The target is phosphoenolpyruvate--glycerone phosphotransferase.

Target sequence: MTDYGIVIVSHQKDVAKGIVALIREVAKDVAITYVGGTEDGGIGTSFEQVAAAISQNPKDKLLAFFDLGSAKMNLEIAIEMSDKQVELMLVPILEGSYTAAALLQANAAIDMIESELSEMTLNK

Starting minibinder sequence: DDADSEAEERRIYEAALRIVRRIRYAARAERADGGPEYLAEVLDSAEEEIESDPVVRNSEFGRAVLRRIRRLQQ

The predicted pose of the binder on its target:
Amino acid sequence: MTDYGIVIVSHQKDVAKGIVALIREVAKDVAITYVGGTEDGGIGTSFEQVAAAISQNPKDKLLAFFDLGSAKMNLEIAIEMSDKQVELMLVPILEGSYTAAALLQANAAIDMIESELSEMTLNK
Amino acid sequence: DDADSEAEERRIYEAALRIVRRIRYAARAERADGGPEYLAEVLDSAEEEIESDPVVRNSEFGRAVLRRIRRLQQ
Repeated sequence: MTDYGIVIVSHQKDVAKGIVALIREVAKDVAITYVGGTEDGGIGTSFEQVAAAISQNPKDKLLAFFDLGSAKMNLEIAIEMSDKQVELMLVPILEGSYTAAALLQANAAIDMIESELSEMTLNK
Repeated sequence: DDADSEAEERRIYEAALRIVRRIRYAARAERADGGPEYLAEVLDSAEEEIESDPVVRNSEFGRAVLRRIRRLQQ
């Protein structure tokens, strides 16, 4: 099994929590961190919270998923500032993260995971 | 219609991304076979670039990059 974890970034806290809940049904052993919404509970993302989700994940290699807008921009900056190997996945946040988590739980090689995800690629 | 606000956010993001990529490259080069003087020069230049642009300096991205720079200068 590769040493990969998952980061989920959404503009809304309950969306992020719901996605993680679904993933844990199929990926109990996969390291997942997430962030959604602003600190005051509004819509959006905080760069500090995104950076924290990356650093606090116990894995050194991460697949990152996002839903909208500035979440991608926050992730890109945070990835460049991190010492971790983080791959930004341009795929639907729910379908993509669920598929990746299930395959990681099943010990699929990262090449297979990326191949499955490439069929979902979005033009964002 | 906030198209100008989105364009300004994009400009800030692009500036911040360019700067952090340069720092990352310099830090990797120093680790491999560069000296500490190379990274220090890149950090000084990056700090000056951010400080010279008040819009970037006062943004969330600019402040985060400055904190990283100052941590690396210690």

All structures and outcomes here are computed rather than measured, with each substitution judged by how a model scores the predicted interface.

Q: What does p.Tyr13Ile, in the binder's first helix, do?

A: Predicted binding is greatly reduced. Tyr13 lies against target Met73, Glu76 and Ile77 and hydrogen-bonds to Glu76, whereas the isoleucine variant cannot be placed reliably on the target. The site probably needs the ring's reach, its hydroxyl or both. The starting design remains the incumbent.

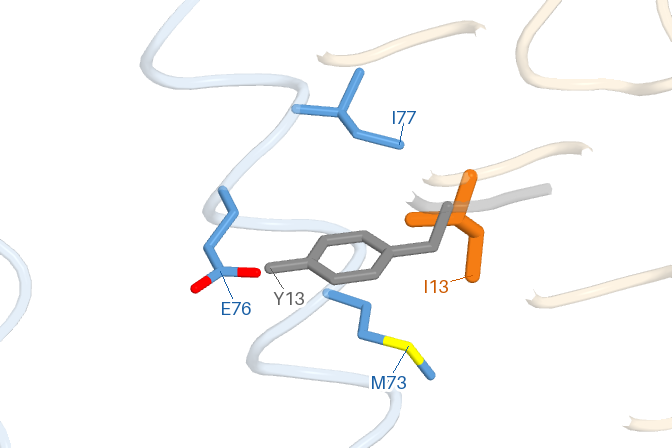
Binder p.Tyr13Ile beside target Met73, Glu76 and Ile77, with the old side chain gray, the new one orange and target residues blue. Dashes in these pictures mark polar contacts in a single prediction; only those that persist from model to model count as bonds in the text.

Q: How does p.Val65Ala, in the fourth helix, fare?

A: It ranks far lower and is dropped. Val65 only grazes target Met81, yet alanine leaves the binding mode uncertain. So slight a contact does not explain the loss, though valine may support the binder's own packing.

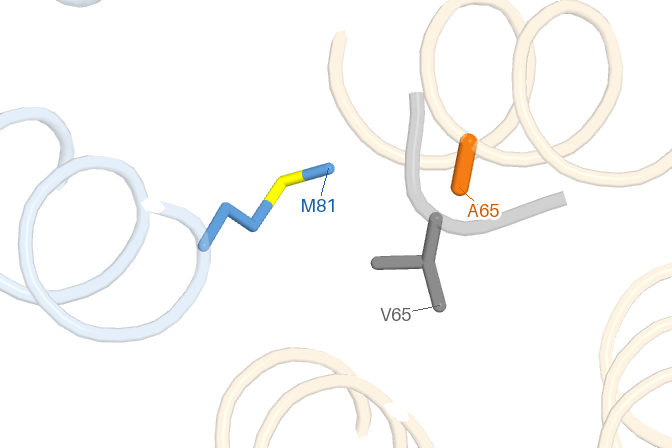
Binder p.Val65Ala near target Met81.

Q: What about p.Val65Pro at the same position?

A: Computed binding goes down sharply, and no dependable complex emerges. Proline lacks the backbone hydrogen-bond donor that a helix relies on, so it may distort the segment facing target Met81. Valine stays.

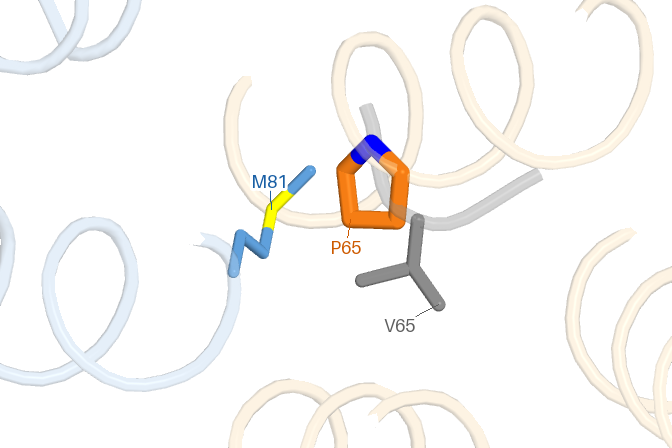
Binder p.Val65Pro near target Met81.

Q: What happens with p.Arg24Ala in the first helix?

A: Predicted binding is essentially unchanged, and the incumbent stands. Arg24 hydrogen-bonds to the backbone of target Ser82, while alanine merely brushes target Glu80. That hydrogen bond appears to contribute little.

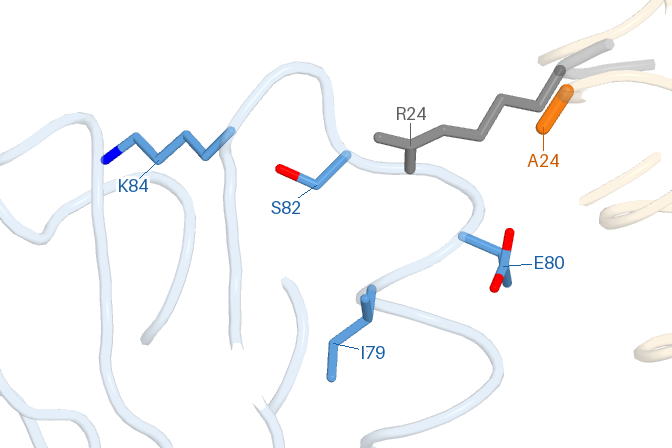
Binder p.Arg24Ala with target Ile79, Glu80, Ser82 and Lys84.

Q: How does p.Lys24 compare when introduced as p.Arg24Lys + p.Ala27Val?

A: Predicted binding is improved, and both substitutions enter the incumbent. Lys24 trades the backbone bond to target Ser82 for a salt bridge with target Glu80. Binder position 27, a turn further along, makes no lasting target contact before or after. The new charge pair is a plausible cause, but neither substitution is tested alone.

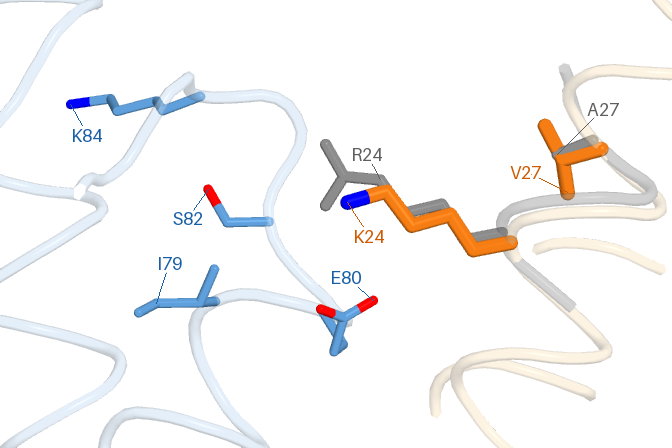
Binder p.Arg24Lys + p.Ala27Val with target Ile79, Glu80, Ser82 and Lys84.

Q: What is the effect of p.Arg68Ala in the fourth helix?

A: The variant is far inferior by the score and is set aside. In the incumbent, Arg68 rests against target Met81, which alanine can scarcely reach. A larger side chain seems necessary to cover this methionine.

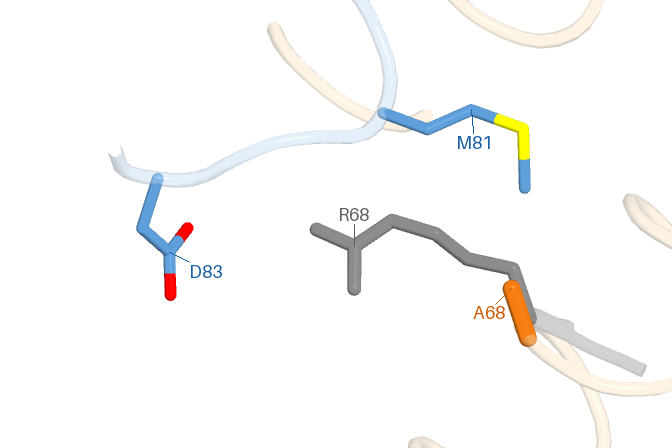
Binder p.Arg68Ala with target Met81 and Asp83.

Q: What comes of p.Ala16Met + p.Glu60Phe, one in each contacting helix?

A: Computed binding falls steeply, so neither is kept. Binder position 16 only skims target Ile77 with either residue. Glu60 leans on target Phe47 and hydrogen-bonds to its backbone, which phenylalanine's side chain cannot do, and the ring makes only glancing contact with target Ser46, Phe47 and Asn74. Elsewhere, binder Val20 gains target Ile77 while binder Glu9 loses target Met73. The missing hydrogen bond is a likely factor, though Met16 may also matter.

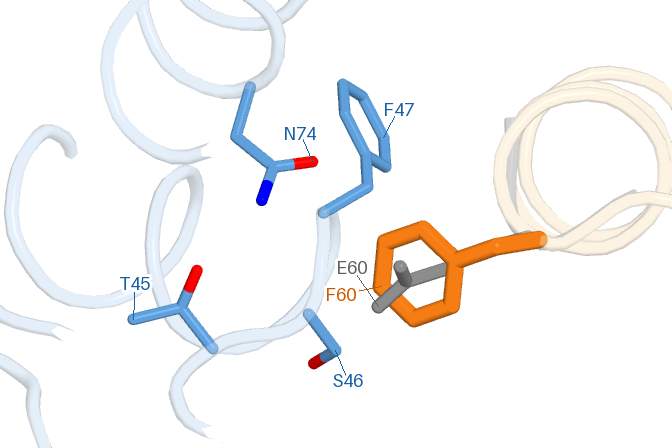
Binder p.Glu60Phe with target Thr45, Ser46, Phe47 and Asn74, the old binder overlaid on the new pose.

Q: Where does p.Arg68Tyr rank?

A: It ranks higher and becomes the incumbent. Tyrosine packs against target Met81 as arginine does, and additional contacts form between binder Val65 and Met81 and between binder Leu17 and target Glu76. Aromatic rings pair well with methionine, so tyrosine may seat the binder more snugly.

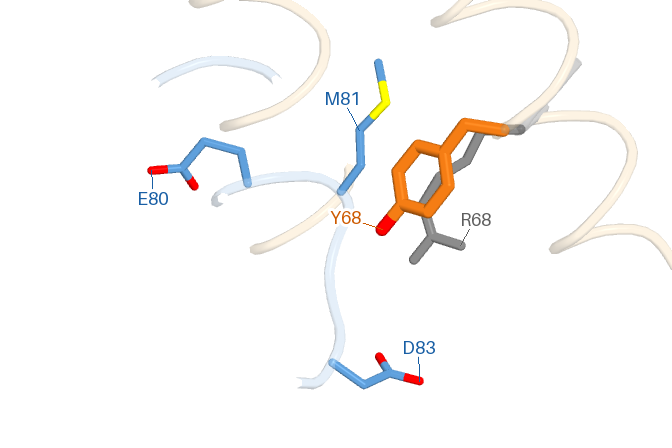
Binder p.Arg68Tyr with target Glu80, Met81 and Asp83.

Q: What does p.Glu60Leu + p.Ala64Gly do in the fourth helix?

A: Predicted binding is much reduced, and the incumbent holds. Leu60 gives up both the hydrogen bond and the packing at target Phe47, and Gly64 keeps only a trace of alanine's contact with that residue. Binder Leu17, Val20 and Phe61 also lose their hold on target Glu76, Met81 and Asn74, respectively. Either a lost polar anchor or a helix loosened by glycine could be responsible.

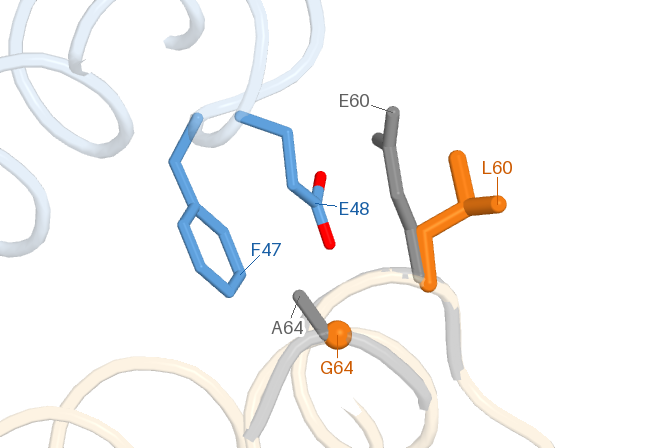
Binder p.Glu60Leu + p.Ala64Gly with target Phe47 and Glu48, the old binder overlaid on the new pose.

Q: How does the neighboring p.Phe61Trp fare?

A: Computed binding goes up, and Trp61 joins the incumbent. Phe61 nestles among target Phe47, Met73, Asn74 and Ile77. Tryptophan preserves the nonpolar contacts and adds a hydrogen bond to Asn74. Its broad ring with an NH donor probably suits a greasy patch that has a polar edge.

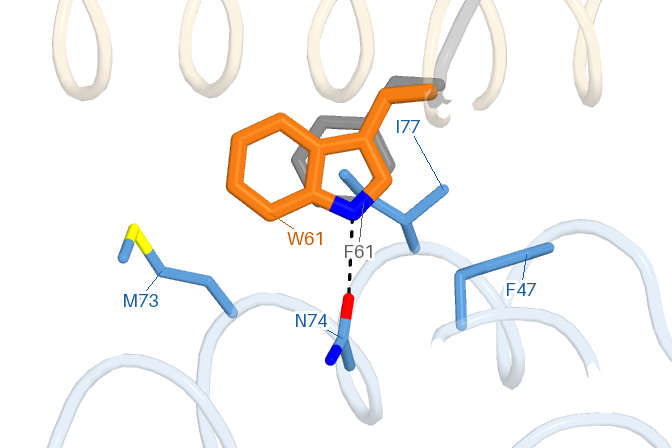
Binder p.Phe61Trp with target Phe47, Met73, Asn74 and Ile77.

Q: What about p.Asp2Asn + p.Asp33Leu, at opposite ends of the first helix?

A: The variant ranks about level with the incumbent and is not adopted. Neither position engages the target consistently in either form, which fits the lack of effect from removing these charges.

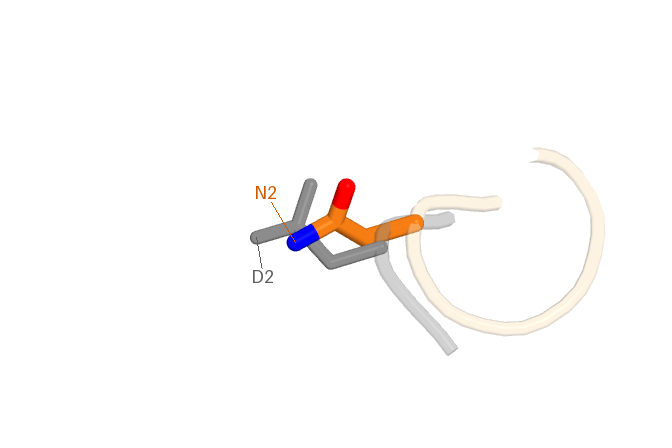
Binder p.Asp2Asn, with no target residue near enough to draw.

Q: What results from p.Leu17His + p.Trp61Phe?

A: The pair ranks far lower and is discarded. In the first helix, Leu17 touches target Glu76 and Ile77, but histidine retains only Ile77. Phe61 keeps target Phe47 and Ile77 while losing Met73 and the hydrogen bond to Asn74, and binder Lys24 stops packing against target Glu80. The earlier comparison at position 61 suggests that the reversion costs something, while histidine's share is unknown.

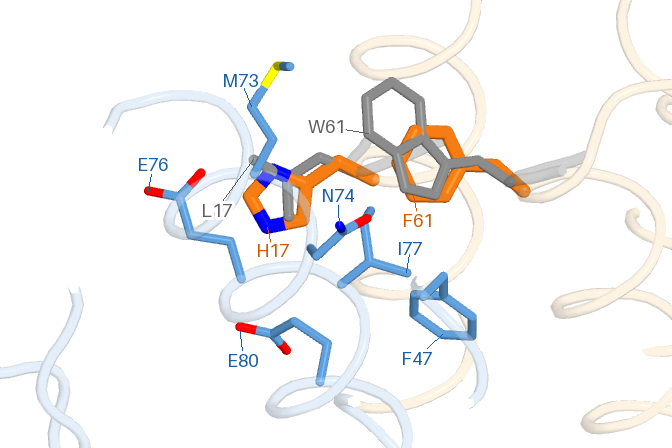
Binder p.Leu17His + p.Trp61Phe with target Phe47, Met73, Asn74, Glu76, Ile77 and Glu80.

Q: What is the effect of p.Gln73Arg, near the binder's C-terminus?

A: Computed binding stays about the same, so glutamine remains. Neither side chain has a stable target contact, and the added charge apparently finds no partner.

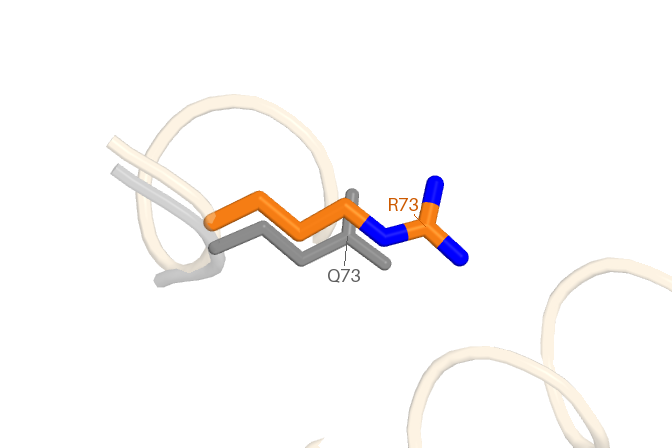
Binder p.Gln73Arg, with no target residue near enough to draw.

Q: How does p.Arg21Ala + p.Tyr68Gln compare with the incumbent?

A: It is markedly inferior by the score and is not retained. Alanine removes the salt bridge and most of the contact between first-helix Arg21 and target Glu80. Gln68 still lies against target Met81 and adds a hydrogen bond to its backbone. Binder Leu17 shifts from target Glu76 to Glu80, and binder Ala64 replaces Val65 against Met81. The new contacts seem not to offset the lost charge pair, the lost ring or both.

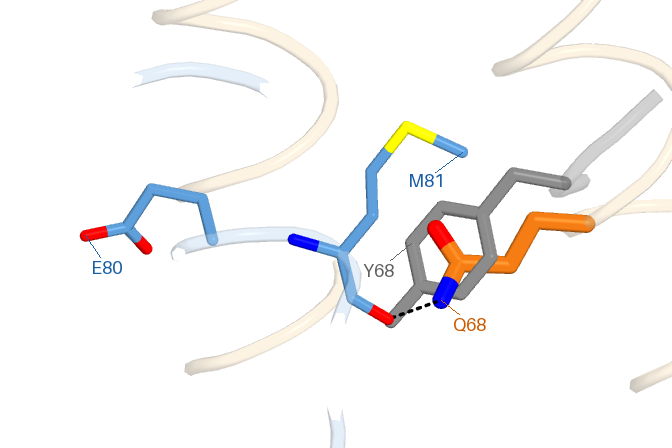
Binder p.Tyr68Gln with target Glu80 and Met81.

Q: What does p.Val20Ala do in the middle of the first helix?

A: Predicted binding is effectively unchanged, and valine is kept. Val20 contacts target Glu80 and Met81, while alanine reaches only Glu80. This contact with Met81 appears dispensable, perhaps because binder Val65 and Tyr68 also cover it.

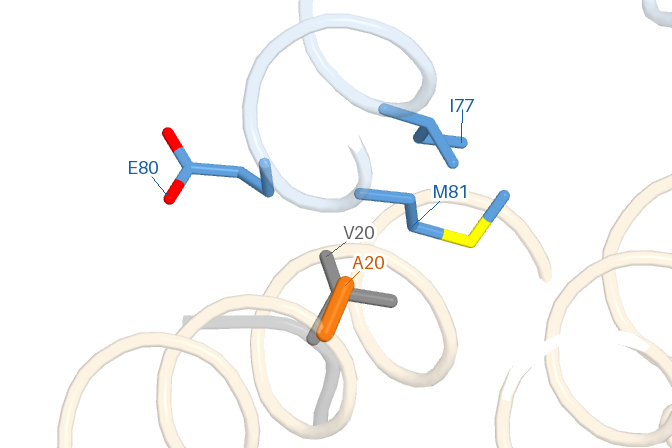
Binder p.Val20Ala with target Ile77, Glu80 and Met81.

Q: Where does p.Lys24Ile + p.Ala64Phe rank?

A: It ranks far lower, leaving the incumbent in place, and its position on the target is unresolved. Isoleucine cannot reproduce Lys24's salt bridge to target Glu80, and phenylalanine may be too bulky where Ala64 meets target Phe47. The earlier tolerance of alanine at position 24 points toward crowding at 64, but no variant isolates it.

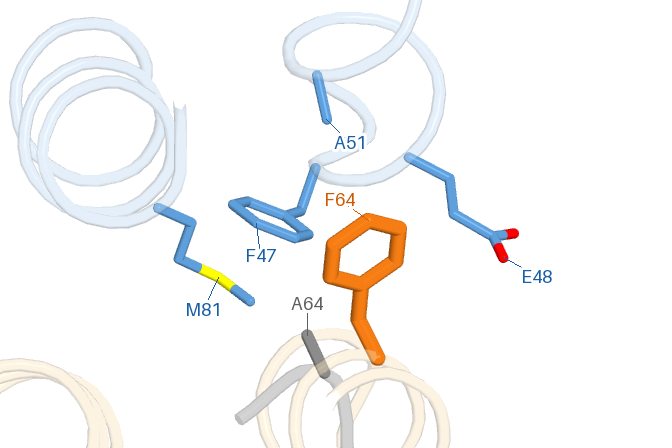
Binder p.Ala64Phe with target Phe47, Glu48, Ala51 and Met81.

Q: What happens with p.Val20Arg?

A: Computed binding drops heavily, no trustworthy pose is found, and the substitution is rejected. Valine fits against target Glu80 and Met81. Since alanine is tolerated here, the likely problem is accommodating a long, charged side chain in a tight space.

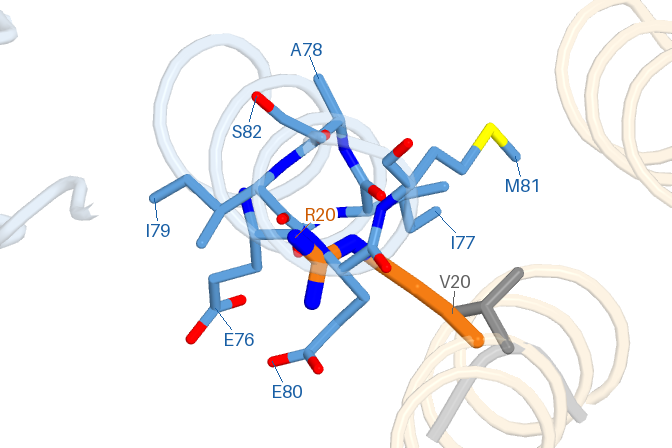
Binder p.Val20Arg overlaid on the earlier design's pose, with target residues Glu76 through Ser82.

Q: Which design is best overall?

A: It carries p.Arg24Lys + p.Ala27Val + p.Phe61Trp + p.Arg68Tyr, ranks far higher than the start and has a confidently predicted interface.

Final sequence: DDADSEAEERRIYEAALRIVRRIKYAVRAERADGGPEYLAEVLDSAEEEIESDPVVRNSEWGRAVLRYIRRLQQ

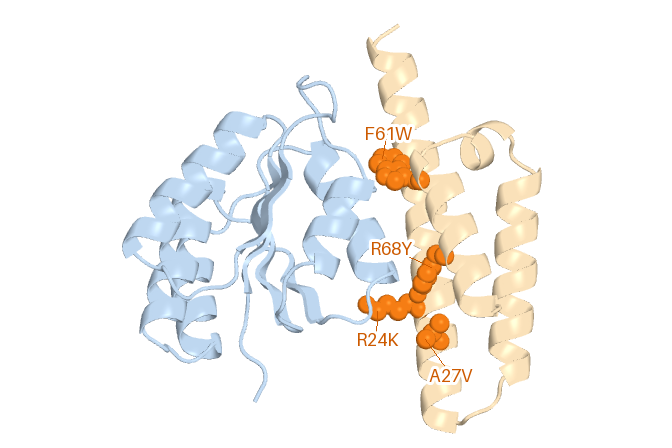
The final complex, with the target pale blue, the binder pale orange and side chains that differ from the start as orange spheres.

Q: What does this target want from a binder?

A: The predictions favor two helices covering target Phe47, Met73, Ile77 and Met81, led by aromatic side chains. Binder Tyr13 and Trp61 combine packing with hydrogen bonds to target Glu76 and Asn74, respectively, with nonpolar Leu17 alongside, while Tyr68 and Val65 cover target Met81.

Around this patch, the favored design uses Glu60 to bond to the target's Phe47 backbone and meets acidic residues with positive charges. Binder Arg21 and Lys24 pair with target Glu80, and binder Arg31 and Arg67, neither of them varied, pair with target Asp83 and Glu48.

The predictions also favor compact residues at two binder positions: valine or alanine at 20, and probably alanine at 64. They argue against isoleucine at 13, arginine at 20, alanine or proline at 65 and alanine at 68. Replacing Leu17, Arg21, Glu60 or Ala64 looks risky, although that evidence comes only from paired substitutions. The changes tried away from the interface, at binder positions 2, 33 and 73, offer no predicted gain.